The target is an acyl carrier protein from Chloroflexota.

Target sequence: MSVSPSVEETVKKIVMRIVRKKEDEYSPNATFEDMKADSLDIVQILVAVEDTYDIEIPDEDLEDVTDMESFVTVIERIIAEKE

Starting nanobody, numbered sequentially along the chain: QVQLVESGGGLVQAGASLRLSCAASGSALGYSRILGGWYRQAPGKQRELVAAIVSAIPFANYADSVKGRFTISRDRAKNMVYLQMNSLKPEDTAVYYCNFKPFGPDYSEESWGQGTQVTVSS

All structures and binding effects described here are computed, not measured.

The first mutant changes serine 32 to alanine in the binder's CDR1, where the serine only grazes the target's Glu50. Predicted affinity is essentially unchanged, and the starting design is kept. The alanine brushes the target's Asp59 instead, so one marginal contact seems to replace another.

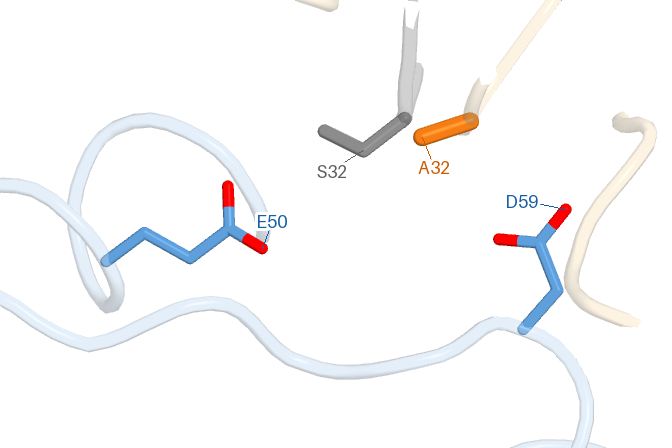
Serine 32 to alanine near the target's Glu50 and Asp59, with the old side chain in gray, the new one in orange and target residues in blue. Here and below, any dashes link polar atoms that lie close in one sampled model; the description keeps to bonds found in a majority of the models.

Also in CDR1, leucine 35 to threonine replaces a side chain resting against the target's Ser39, Leu40 and Val43. Predicted affinity decreases, and leucine stays. The mutant cannot be placed on the target with confidence. A shorter, more polar residue probably covers this largely hydrophobic stretch of helix less well.

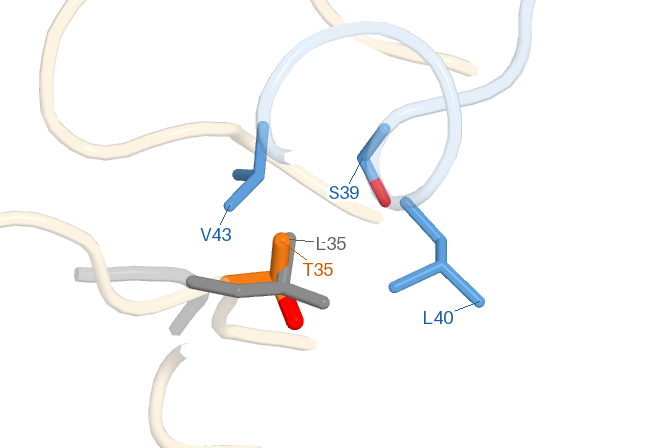
Leucine 35 to threonine, with the target's Ser39, Leu40 and Val43.

In CDR3, phenylalanine 103 to leucine removes a ring that lies on the target's Leu40 and Val43. The predicted effect is negative, so the substitution is dropped. No reliable binding geometry emerges. Since leucine is also hydrophobic, the ring's size or flat shape may be what matters.

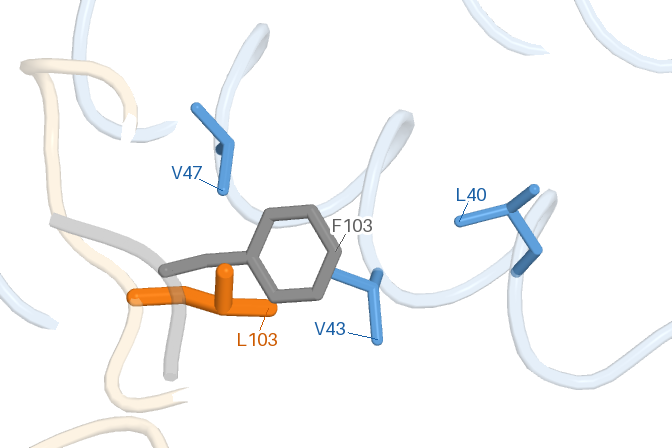
Phenylalanine 103 to leucine, with the target's Leu40, Val43 and Val47.

Serine 55 to arginine alters a CDR2 residue in only faint contact with the target's Asp59. Predicted affinity increases, making this mutant the best design so far. The arginine forms a salt bridge with that aspartate, while the binder's framework residue Arg76 loses its own. Because one bridge replaces another, the benefit may owe more to a larger side chain than to charge.

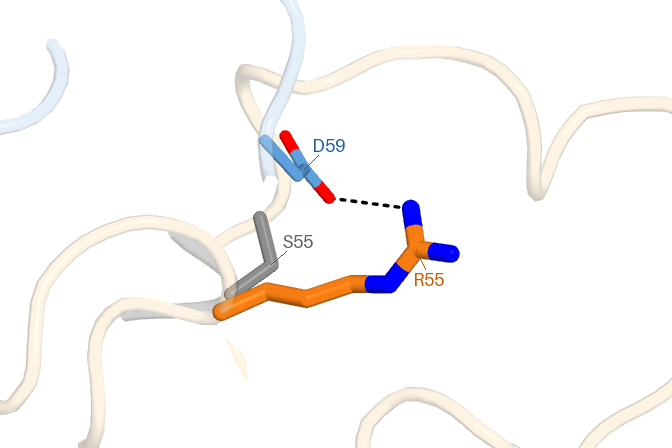
Serine 55 to arginine, beside the target's Asp59.

Alanine 52 to proline affects a CDR2 residue whose backbone hydrogen-bonds to the target's Ser39. There is a large decrease in predicted affinity, and alanine is retained. The modelled complex becomes uncertain. Proline lacks an amide hydrogen and restricts the backbone, so it could disrupt both that bond and the strand leading into the loop.

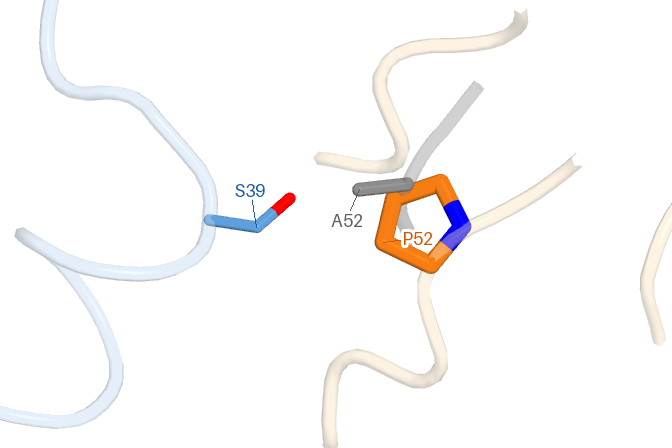
Alanine 52 to proline, beside the target's Ser39.

Further along CDR2, phenylalanine 59 to methionine replaces a ring touching the target's Phe32, Glu33, Ala37, Asp38, Ser39 and Ile42. This has a negative predicted effect and is not carried forward. With no dependable structure to inspect, one tentative reading is that a long, flexible chain settles poorly here.

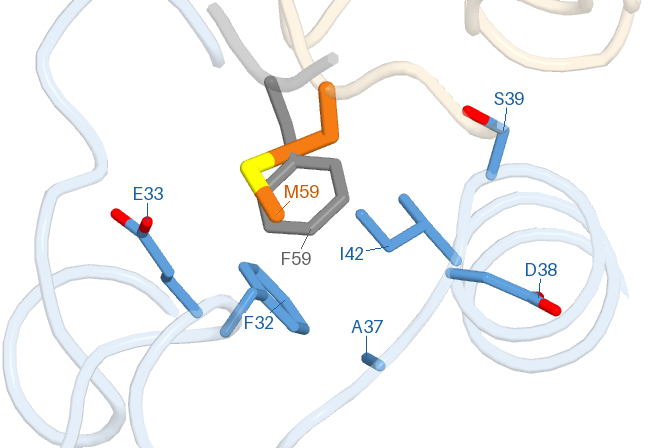
Phenylalanine 59 to methionine, with the target's Phe32, Glu33, Ala37, Asp38, Ser39 and Ile42.

Arginine 55 to isoleucine removes the binder's recently acquired salt bridge to the target's Asp59. The predicted effect is neutral, and arginine stays. Isoleucine makes no stable contact, but the binder's Arg76 resumes its bridge to the aspartate. The binder's Phe59 also gains a backbone hydrogen bond to the target's Ser39, while the binder's Ile57 leaves the target's Phe32 and Leu46. Position 55 apparently needs no charge, perhaps because Arg76 can supply it.

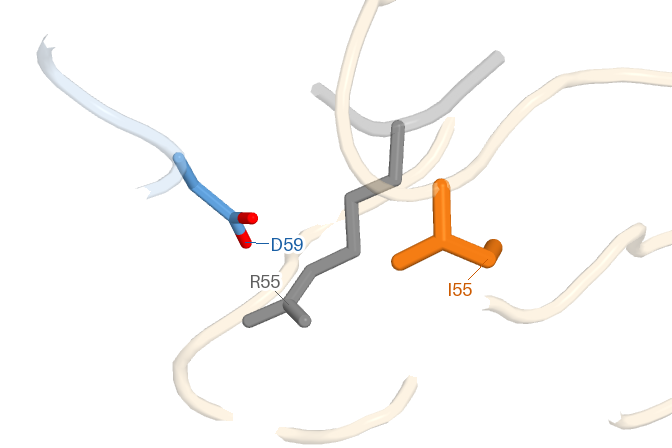
Arginine 55 to isoleucine, beside the target's Asp59.

Glycine 36 to leucine adds a side chain at a CDR1 position with no persistent target contact. Predicted affinity increases sharply, and this becomes the best design so far. The leucine makes no lasting contact either. Elsewhere, the binder's Phe59 trades packing on the target's Ser39 for a backbone hydrogen bond to it, and the binder's Ile57 leaves the target's Leu46. These shifts hardly explain so large an effect. Leucine may instead fill space within the nanobody and steady its binding loops.

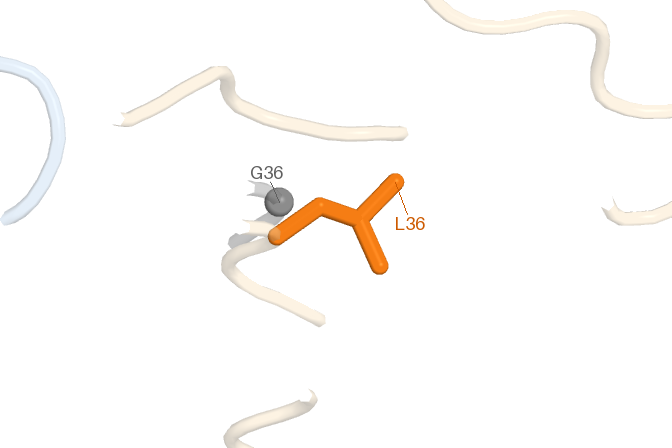
Glycine 36 to leucine, with no target residue near enough to be drawn.

Serine 32 to alanine is now tested in this background, where the binder's serine still only skims the target's Glu50. This time predicted affinity decreases, so serine remains. The alanine packs against the target's Ile57 and forms a hydrogen bond with it, backbone to backbone. Those added contacts do not explain the decrease, but the result shows that a substitution's predicted effect can depend on the rest of the design.

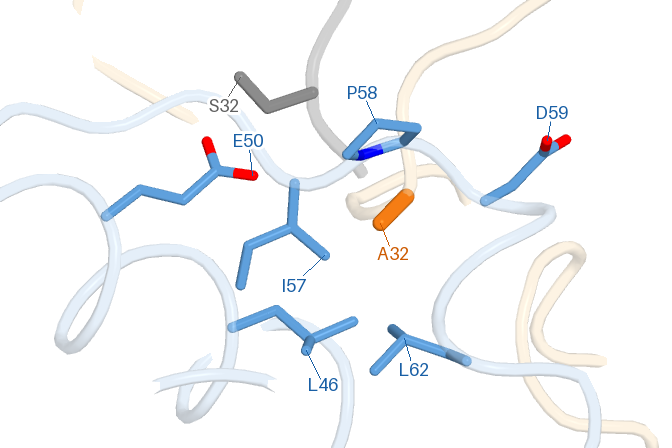
Serine 32 to alanine, with the old binder superimposed on the new pose, near the target's Leu46, Glu50, Ile57, Pro58, Asp59 and Leu62.

Next door in CDR1, tyrosine 31 to threonine replaces a residue with no consistent hold on the target. The predicted effect is strongly negative, and tyrosine is kept. Threonine has no consistent contact either, so the contacts offer no explanation. The ring may help shape the loop.

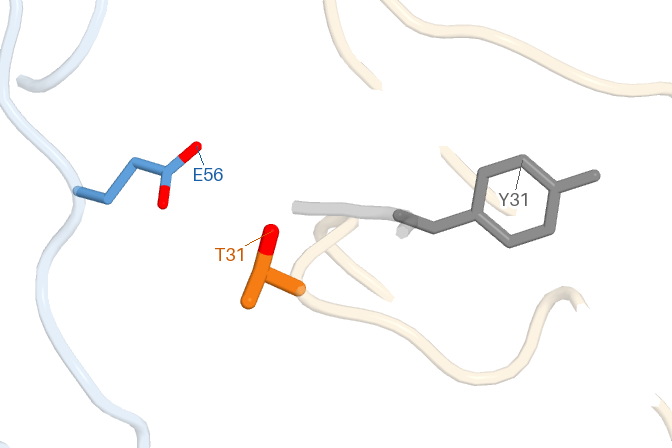
Tyrosine 31 to threonine, with the old binder superimposed on the new pose, near the target's Glu56.

One mutant combines valine 54 to alanine in CDR2 with glycine 104 to arginine in CDR3. The valine sits against the target's Ser39, Ile42 and Val43, and the glycine just reaches its Val47. Together they decrease predicted affinity, and the pair is discarded. The alanine retains only the Ile42 contact, and the arginine finds no stable partner. The binder's Ala52 and Phe59 both lose their backbone hydrogen bonds to the target's Ser39. A looser hold on this helix could be responsible, though neither substitution can be singled out.

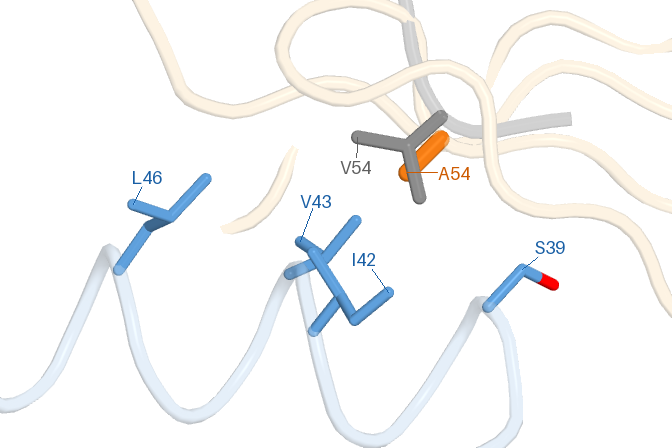
Valine 54 to alanine, with the target's Ser39, Ile42, Val43 and Leu46.

Arginine 33 to tryptophan changes a CDR1 residue that lies along the target's Leu46, Val47 and Glu50, forms salt bridges with Glu50 and Asp59, and hydrogen-bonds to the backbone of the target's Ile57. Predicted affinity decreases steeply, and arginine stays. The mutant's position on the target is uncertain. A bulky, neutral ring probably cannot stand in for a slender chain that crosses hydrophobic surface and delivers a positive charge to acidic residues.

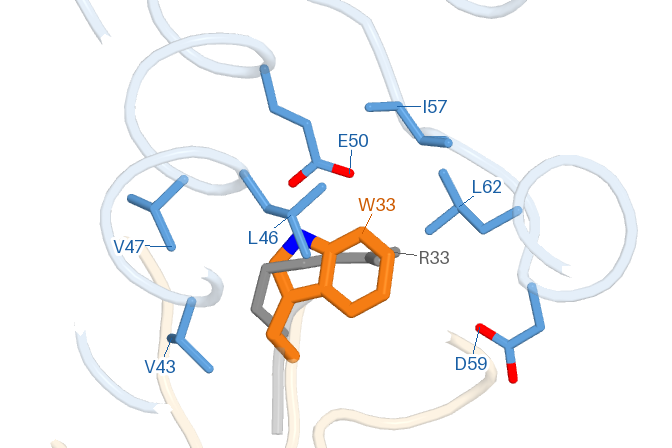
Arginine 33 to tryptophan, with the target's Val43, Leu46, Val47, Glu50, Ile57, Asp59 and Leu62.

Valine 54 to alanine is next paired with phenylalanine 59 to valine. The binder's Val54 contacts the target's Ser39, Ile42 and Val43. Its Phe59 touches the target's Phe32, Glu33, Ala37, Asp38 and Ile42, with a backbone hydrogen bond to Ser39. The predicted effect is positive, and the double mutant becomes the best design so far.

The new alanine packs on the target's Ser39 and Ile42, and the new valine on its Asp38 and Ile42. The binder's Ala56 moves from the target's Asp59 to Leu62, and the binder's Ile57 from the target's Leu62 to Ile42. The binder's Gly30 gains a backbone hydrogen bond to the target's Asp59, while the binder's Ala52 loses its bond to the target's Ser39. Two smaller side chains may let the loops reseat, but their separate contributions are unknown.

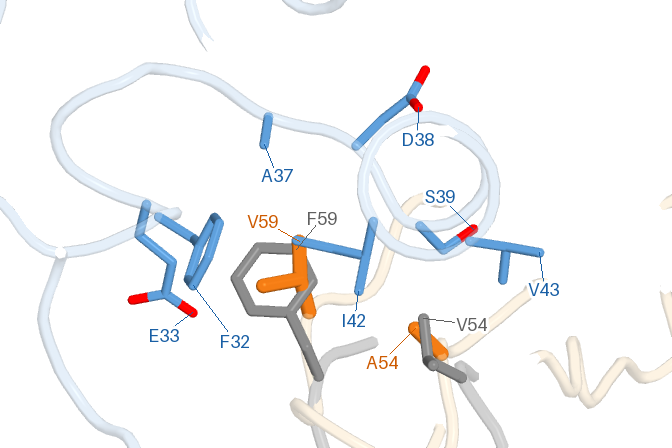
Phenylalanine 59 to valine and valine 54 to alanine, with the target's Phe32, Glu33, Ala37, Asp38, Ser39, Ile42 and Val43.

Arginine 33 to proline replaces a binder side chain that now runs along the target's Leu46, Val47 and Glu50 and forms a salt bridge with the glutamate. A large decrease in predicted affinity follows, and the substitution is dropped. Proline still touches Leu46 and Glu50 but loses Val47 and the bridge. The binder's Arg76 also loses a hydrogen bond to the backbone of the target's Asp59. Lost reach and charge are likely causes, possibly with added backbone strain.

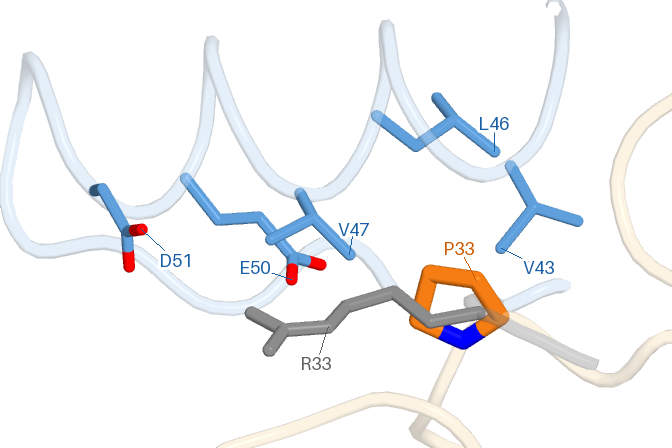
Arginine 33 to proline, with the target's Val43, Leu46, Val47, Glu50 and Asp51.

Arginine 33 to lysine starts from the same packing and salt bridge. Predicted affinity holds level, so arginine is retained. Lysine reproduces the contacts with the target's Leu46, Val47 and Glu50, bridge included. The binder's Ser32 gives up a hydrogen bond to that glutamate and rests on the target's Asp59. Taken with tryptophan and proline, this suggests that the position needs a long, positively charged side chain.

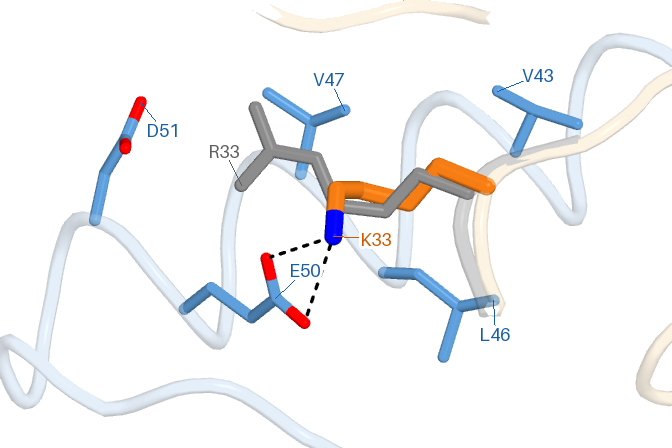
Arginine 33 to lysine, with the target's Val43, Leu46, Val47, Glu50 and Asp51.

Another mutant combines serine 32 to lysine with valine 59 to tyrosine. In the best design so far, the serine hydrogen-bonds to the target's Glu50 and Ile57 backbone, and the valine packs on the target's Asp38 and Ile42. The predicted effect is markedly negative, and neither substitution is kept.

The lysine loses both bonds and only grazes the target's Glu56 and Asp59. The tyrosine keeps the valine's contacts, reaches the target's Glu33 and hydrogen-bonds to its Ala37 and Ser39. The binder's Arg33 gains bonds to the target's Ile57 and Asp59, but the binder's Gly30, Ala54 and Ala56 lose their contacts with the target's Asp59, Ser39 and Leu62, respectively. Either larger side chain might be undoing the loops' fit.

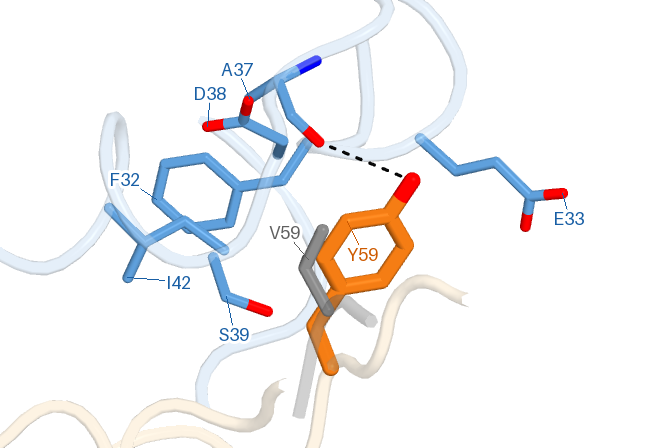
Valine 59 to tyrosine, with the target's Phe32, Glu33, Ala37, Asp38, Ser39 and Ile42.

Glycine 30 to leucine in CDR1 comes together with asparagine 61 to leucine in CDR2. The glycine shares a backbone hydrogen bond with the target's Asp59, while the asparagine touches the target's Asp38 and hydrogen-bonds to both the backbone and side chain of its Ser39. Predicted affinity decreases greatly, and the pair is set aside.

The binder's Leu30 has no stable contact, and its Leu61 keeps only the packing on the target's Asp38. The binder's Ser32 also loses its hydrogen bonds, and its Ile57 replaces Ala56 against the target's Leu62. The binder's Arg33 gains bonds to the target's Ile57 and Asp59. Lost hydrogen bonds in both loops plausibly outweigh these gains, though the two substitutions cannot be separated.

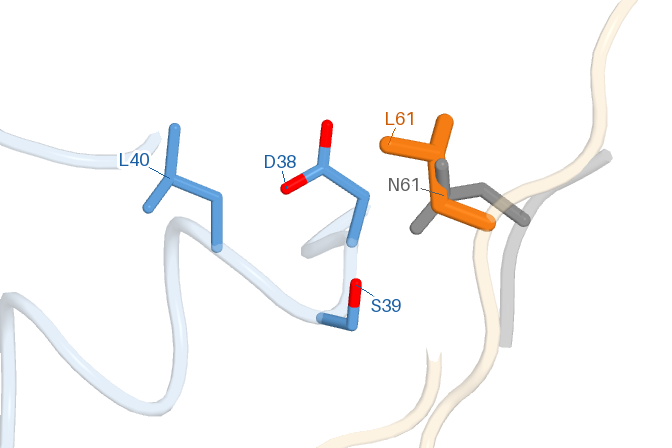
Asparagine 61 to leucine, with the target's Asp38, Ser39 and Leu40.

The best design overall carries glycine 36 to leucine, valine 54 to alanine, serine 55 to arginine and phenylalanine 59 to valine. Its predicted affinity is far higher than that of the start, and its interface is modelled with confidence.

Final sequence: QVQLVESGGGLVQAGASLRLSCAASGSALGYSRILLGWYRQAPGKQRELVAAIARAIPVANYADSVKGRFTISRDRAKNMVYLQMNSLKPEDTAVYYCNFKPFGPDYSEESWGQGTQVTVSS

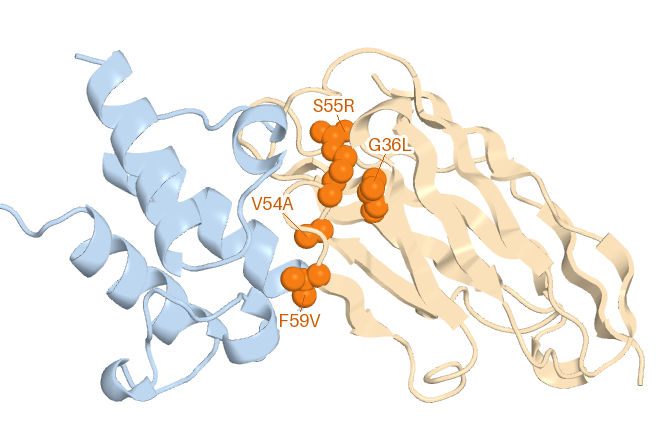
The final complex, with the target in pale blue, the binder in pale orange and the side chains that differ from the start as orange spheres.

Against this target, the predictions favor hydrophobic cover for the helix running from Ser39 to Val47, with the binder's Leu35 and aromatic Phe103 meeting at the target's Val43. They favor arginine or lysine at binder position 33, crossing the target's Leu46 and Val47 to reach Glu50. The target's Asp59 pairs with the binder's Arg55 and Arg76, although isoleucine serves about as well at position 55.

In CDR2, the favored arrangement has small residues at 54 and 59, supported only as a pair, with Ile57 packed against the target's Phe32, Ile42, Val65 and Phe71. The binder's Gly30, Ser32 and Asn61 supply hydrogen bonds worth preserving, though the evidence for 30 and 61 comes from one double mutant. Leu36 and Tyr31 in the binder are strongly favored despite little or no direct contact.

The predictions argue against proline at binder positions 33 and 52, tryptophan at 33, threonine at 31 or 35, leucine at 103 and methionine at 59. They also warn against judging a mutant by its new contacts alone, since several gain hydrogen bonds while losing predicted affinity.